The target is a prophage protein, or possibly one domain of it, and the binder is a helical miniprotein of 85 residues.

Target sequence: MSEISVGGVALASPVEISINNEIIWSSSTGRSASGLMTGDVIAEKRTFSIKWGIITEAERNLIKSKLVAGFFTANILGQSITGYRGTITETVMGRLSDGVTYYNGLSVSIIEQ

Starting binder: SDALIAPFIVYLRDAVLEGVPVEEAGRILSRPFRGFGPSAYVADRLRRAVERNLSPRQRERAREILEAFLERMEERERRRRRRRN

Predicted complex (target, then binder):
Amino acid sequence: MSEISVGGVALASPVEISINNEIIWSSSTGRSASGLMTGDVIAEKRTFSIKWGIITEAERNLIKSKLVAGFFTANILGQSITGYRGTITETVMGRLSDGVTYYNGLSVSIIEQ
Amino acid sequence: SDALIAPFIVYLRDAVLEGVPVEEAGRILSRPFRGFGPSAYVADRLRRAVERNLSPRQRERAREILEAFLERMEERERRRRRRRN
Repeated sequence: MSEISVGGVALASPVEISINNEIIWSSSTGRSASGLMTGDVIAEKRTFSIKWGIITEAERNLIKSKLVAGFFTANILGQSITGYRGTITETVMGRLSDGVTYYNGLSVSIIEQ
Repeated sequence: SDALIAPFIVYLRDAVLEGVPVEEAGRILSRPFRGFGPSAYVADRLRRAVERNLSPRQRERAREILEAFLERMEERERRRRRRRN
């Protein structure tokens, strides 16, 4: 089972997945003159930073077709989220003698709504 | 040599995902090497490519297949030298 699926469709296995758990504080939150933290927690949200290594053009196309602009549902490491993506960065390797186009890497963040 | 590494790594990744037996995967990977097997330099690059391009869950099995392939290629080379003599 792949580490990531989007809309129930498995993507190529990433080489690395990093998870950031961010606390979203109210805009009135901060340190007082005494140094005490004051304010309210609004939410805690996840960001998944995902890196693929060498992949084929077909695999790259599937990733991009599923990581649409806007919101989507994903399952990442067994965690279900609704979120959006940041910038996709990809490194083209080129077409090799086997007739297949390869990519040397692809990275993206998937951010919880 | 980069032209050989990418197809090799993608096949190796897929073989692990599909549960291909180690000896079968090694045999299939050896097909493009009709002459001599990979040099020590290329073998080291393949080992690094496994670490850089496969998921943590896949790496242990992938290393096993890669080493079986490398041993297969070394034995094939030894047999060819004996026939020439």

The site consists mainly of loops and strands, with Glu59 contributed by a target helix. The binder's first helix sets Ala6, Pro7 and Val10 against a largely nonpolar surface formed by target Ile54, Thr56, Met93, Leu96 and Tyr102. Binder Arg13 and Asn53 hydrogen-bond to the backbone of target Ile54, and Arg13 also forms a salt bridge with Glu59. Binder Ser55 hydrogen-bonds to target Glu3.

All structures and outcomes here come from computation, and none from measurement. Each step edits the parent sequence, the best binder so far.

The first step, P7K+R13W+R52M+N53Y, is predicted to diminish binding severely. No reliable pose emerges. Aromatic rings replace both side chains that bond to the backbone of target Ile54, and tryptophan cannot keep the salt bridge, although neither loss is tested alone.

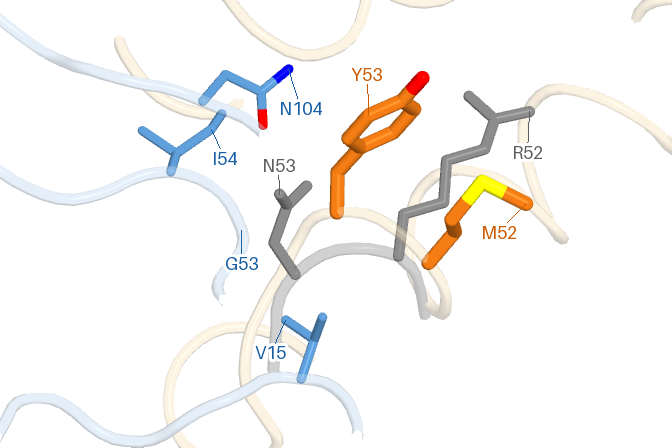
N53Y and R52M near target Val15, Gly53 and Ile54, with old side chains gray, new ones orange and target residues blue. Dashes in these pictures mark polar contacts in a single prediction; the discussion ignores those that don't recur across predictions.

With A6W+P7M+N53L+P56G, the variant underperforms badly in silico and cannot be placed with confidence. Tryptophan may be too large for the space Ala6 occupies among target Ile54, Met93 and Tyr102, while leucine lacks the hydrogen-bonding amide of Asn53.

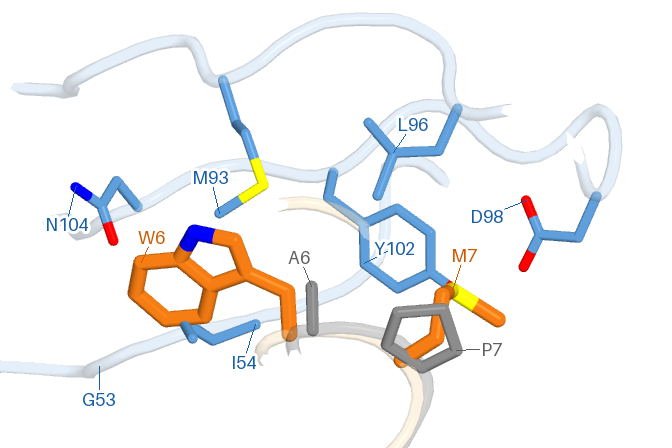
A6W and P7M overlaid on the parent pose, near target Ile54, Met93, Leu96 and Tyr102.

A6R+P7Q+S55G is far less likely to bind, by the model. Its pose is also uncertain. Two long polar side chains replace small ones that face the nonpolar surface, and glycine removes the hydroxyl that reaches target Glu3.

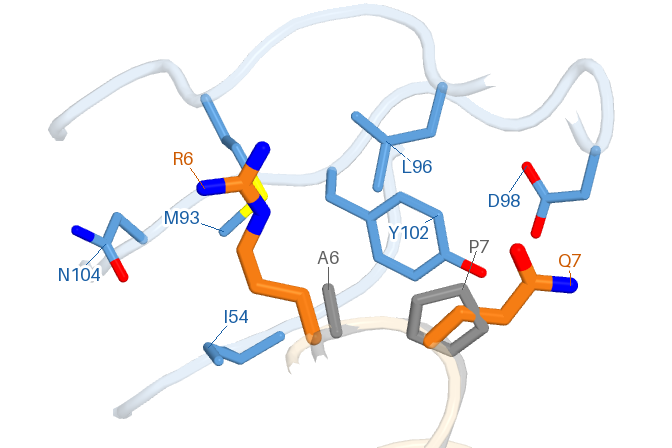
A6R and P7Q overlaid on the parent pose, near target Met93, Leu96 and Tyr102.

Under P7E+L17I+R52L, the modelled interface deteriorates sharply. The binder shifts, and its Glu7 hydrogen-bonds to target Ser97 but gives up proline's contact with Tyr102. Binder Ala6 also leaves that ring, and Val10 leaves target Thr56. The new bonds apparently do not repay the lost packing.

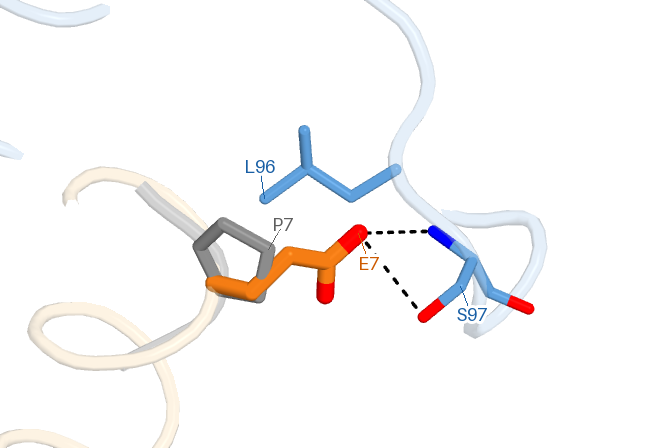
P7E beside target Leu96 and Ser97, with the parent overlaid on the new pose.

For P7Q+V10A+Q58Y+R59D, predicted binding is greatly reduced. No dependable pose is found. Binder positions 7 and 10 both lean on target Tyr102 in the parent, so making one polar and shortening the other plausibly weakens the same patch twice.

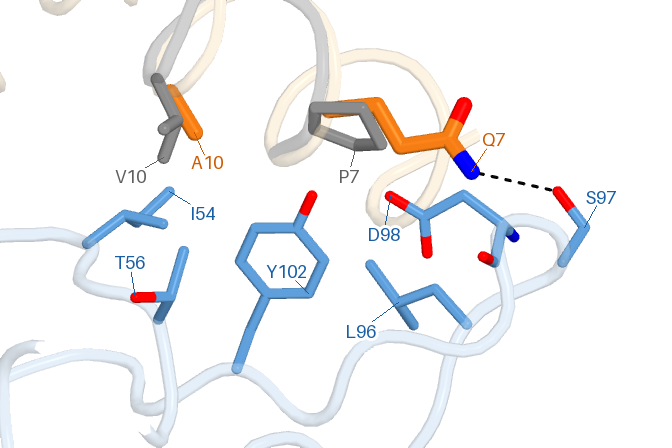
P7Q and V10A near target Thr56, Leu96 and Tyr102.

A6E+R52E+R59N also underperforms by a wide margin in silico. In a shifted pose, binder Glu6 keeps only target Met93 of alanine's three partners, and Pro7 loses Tyr102. A carboxylate probably suits this nonpolar surface poorly.

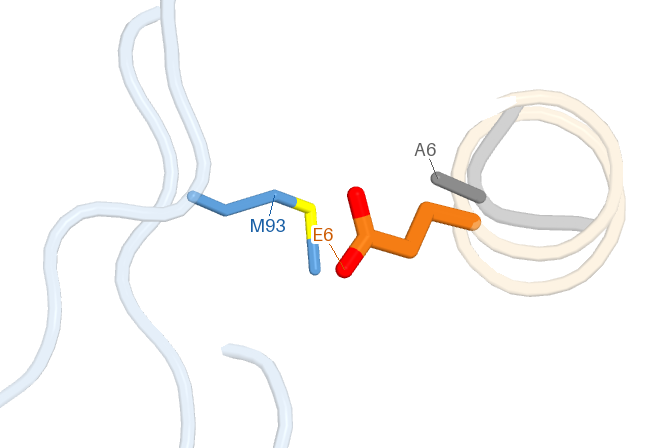
A6E beside target Met93, with the parent overlaid on the new pose.

A3P+A6L+S55A is predicted to diminish binding. The pose moves, with binder Leu6 touching target Met93 and Asn104 but no longer Ile54 or Tyr102, which suggests that size matters here as well as polarity. Binder Ala55 rests on target Ser13 and cannot hydrogen-bond to Glu3.

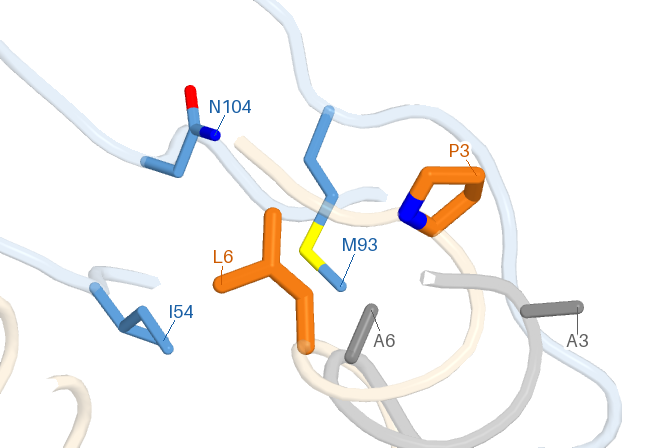
A6L and A3P with target Ile54, Met93 and Asn104, the parent overlaid on the new pose.

D14K+R45E+Q58Y outperforms the parent sequence in silico and replaces it. Binder Asp14 sits close to the like charge of target Glu59, and lysine removes that pairing without making a steady contact itself. Where binder Gln58 only grazes target Ser13, Tyr58 lies against Glu3 and hydrogen-bonds to the backbone of Met1. Binder Glu45 has no stable partner on the target. Charge relief and the new anchor may both contribute, though Q58Y does not rescue the earlier variant that carries it.

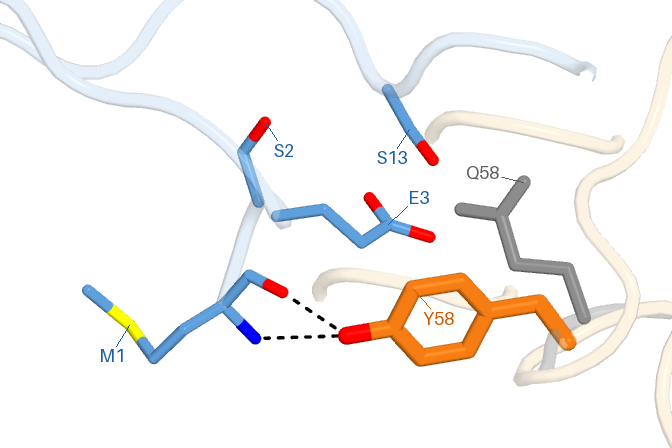
Q58Y beside target Met1, Ser2, Glu3 and Ser13.

On this new parent, D2T+A3L+V10L+S55A makes the modelled interface deteriorate steeply. Binder Leu10 keeps target Tyr102 but trades Thr56 for Ile54, and Arg13 loses its backbone hydrogen bond, perhaps displaced by the longer neighbour. The binder also loses the contact of Asp2 with target Met93 and the bond from Ser55 to Glu3.

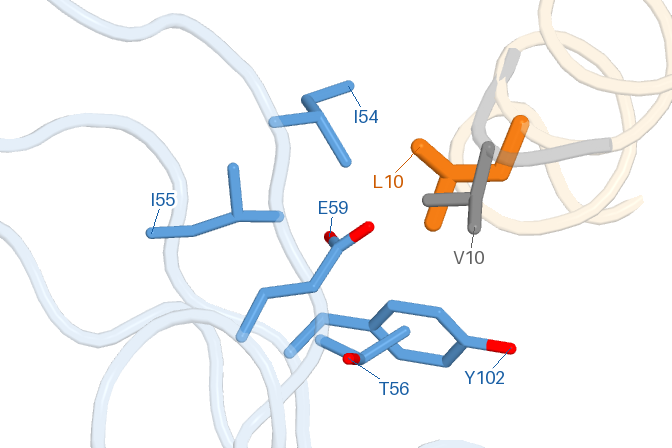
V10L among target Ile54, Thr56, Glu59 and Tyr102.

A6V+L54I+Y58R is less likely to bind, by the model. Binder Val6 adds target Ile54 and Leu96 to its partners, and Arg58 keeps the Met1 bond while forming a salt bridge with Glu3. These look like gains, so the contacts explain the result poorly, although binder Val10 loses target Thr56 and Leu17 loses Ser13.

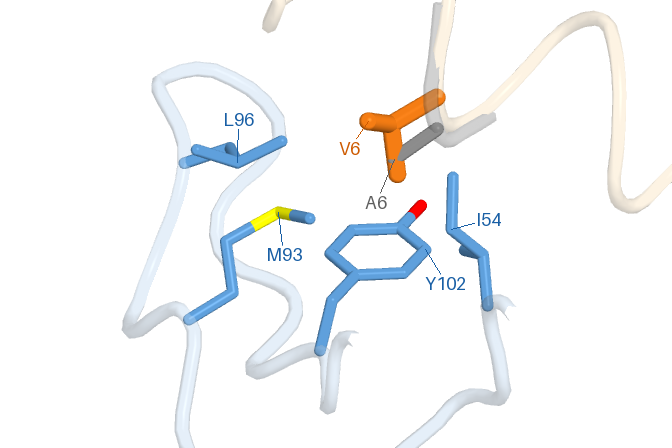
A6V among target Ile54, Met93, Leu96 and Tyr102.

Predicted binding is heavily reduced by I5F+R13L+P56Y. The complex has no trustworthy pose. Leucine can reproduce neither the salt bridge nor the hydrogen bond of binder Arg13, though the two added rings at the interface margin could also interfere.

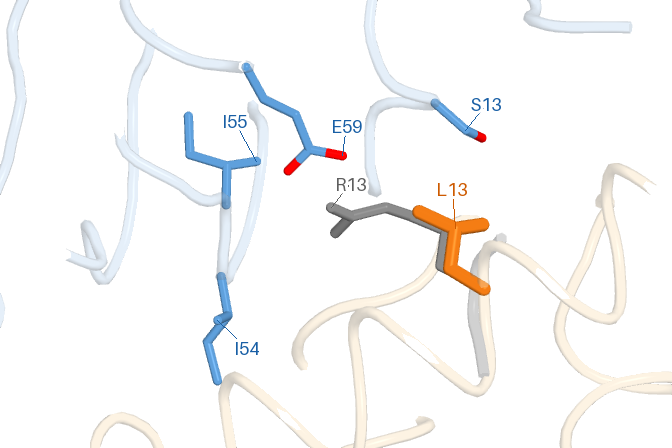
R13L overlaid on the parent pose, near target Ser13, Ile54 and Glu59.

D2N+L12A+L17V+I65V is predicted to boost binding, and all four edits are carried forward. Binder Leu17 rests on target Ser13, whereas Val17 packs against Met1 and shares a backbone-to-backbone hydrogen bond with it. Binder Val10 also gains target Ile55. The other three edited residues make no steady target contact, so the smaller valine may help the terminus settle, but its effect is not isolated.

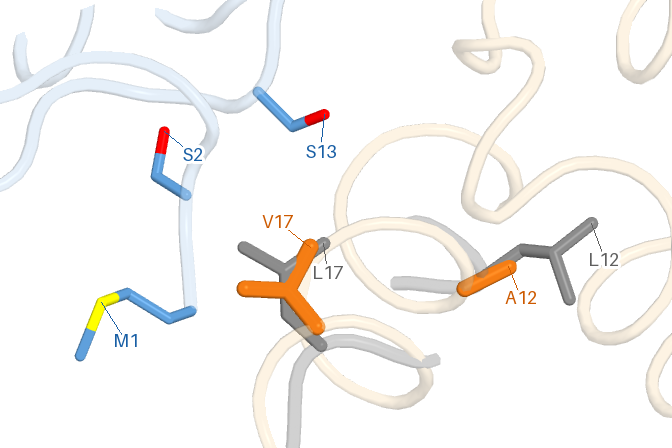
L17V and L12A with target Met1, Ser2 and Ser13.

S1N+R13L+L54Y+Y58N leaves the binder much less likely to bind, by the model. Its placement is unresolved. Arginine is again missing from binder position 13, and the ring that covers target Glu3 is gone too, so two separate anchors are altered together.

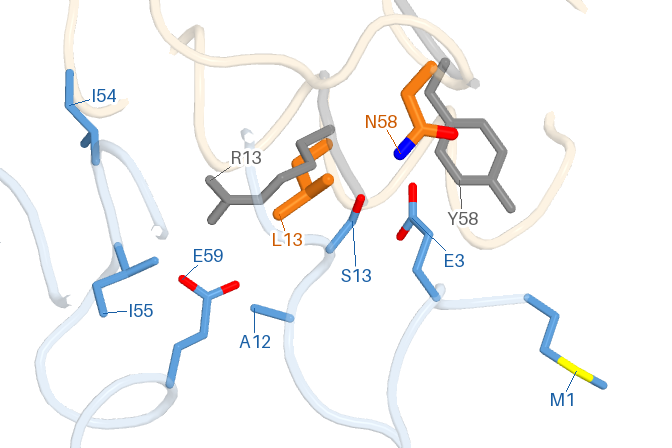
R13L and Y58N overlaid on the parent pose, near target Met1, Glu3, Ile54 and Glu59.

With V10H+R52V+S55Q+R59V, the modelled interface deteriorates markedly. Binder His10 retains target Thr56 and Tyr102 but loses Ile55, while Gln55 brushes several residues without bonding to Glu3. Binder Val17 also parts from target Met1. The larger side chains seem to fit less precisely.

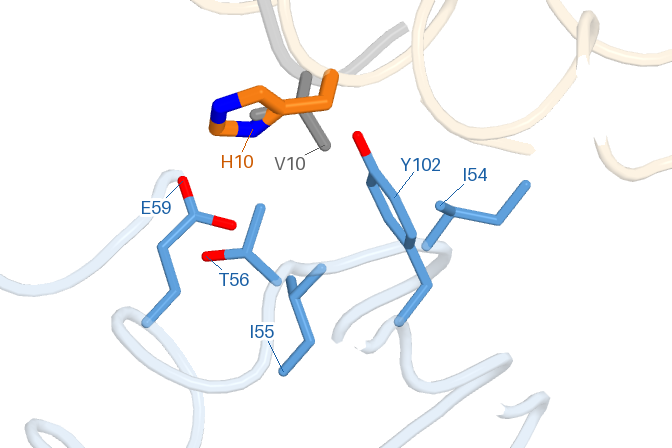
V10H among target Ile55, Thr56 and Tyr102.

I9W+R13T+R52I underperforms drastically in silico. No convincing pose remains. Threonine can hydrogen-bond, but it is uncharged and probably too short to bridge target Ile54 and Glu59. Tryptophan meanwhile adds bulk where binder Ile9 only skims Ile54.

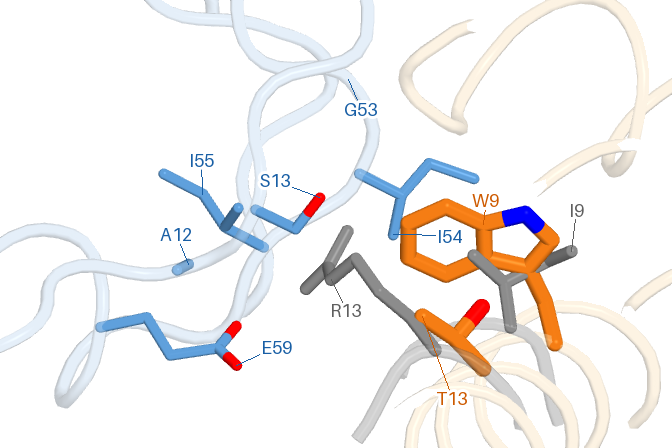
R13T and I9W overlaid on the parent pose, near target Ser13, Ile54 and Glu59.

P7Q+R52Q+S55N is predicted to diminish binding. Binder Gln7 leaves target Tyr102 to hydrogen-bond with Asp98, and Asn55 exchanges target Glu3 for the backbone of Pro14. The binder also loses the packing of Ala6 on Met93 and of Tyr58 on Glu3, along with the backbone bond of Val17. The new polar contacts appear not to compensate.

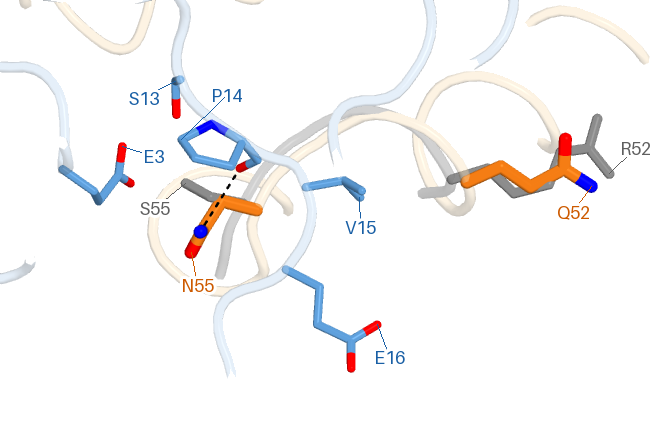
S55N and R52Q near target Glu3, Pro14 and Val15.

The best design therefore combines D14K+R45E+Q58Y with D2N+L12A+L17V+I65V. It far outperforms the starting binder in silico, and its interface is predicted with confidence.

Final binder: SNALIAPFIVYARKAVVEGVPVEEAGRILSRPFRGFGPSAYVADELRRAVERNLSPRYRERAREVLEAFLERMEERERRRRRRRN

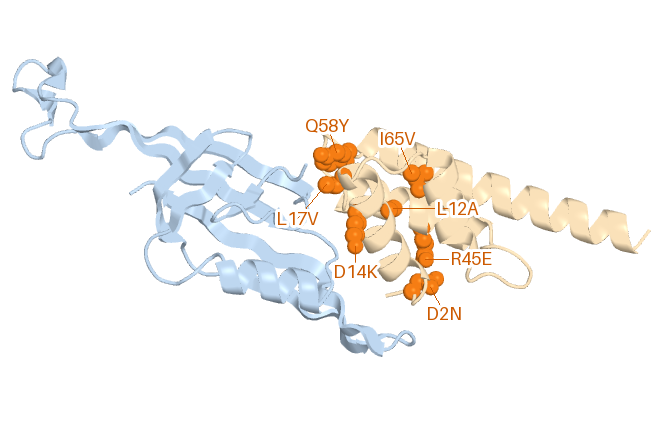
The final complex, with the target pale blue, the binder pale orange and side chains that differ from the start as orange spheres.

Because the edits come in groups, preferences at single positions remain inferences. The predictions favor compact nonpolar residues at binder positions 6, 7 and 10, namely alanine, proline and valine, against target Tyr102 and nearby Met93, Ile55 and Thr56. They favor Arg13 for its reach to target Glu59 and the Ile54 backbone, and the amide of Asn53 on that same backbone, since every variant replacing either lacks a reliable pose. The target's N-terminus is best held by binder Ser55 bonding to Glu3, Val17 against Met1, and Arg57 and Tyr58 engaging both. The predictions disfavor bulk or polarity on the nonpolar patch, even when it brings new hydrogen bonds, and possibly an acidic residue at binder position 14 beside target Glu59.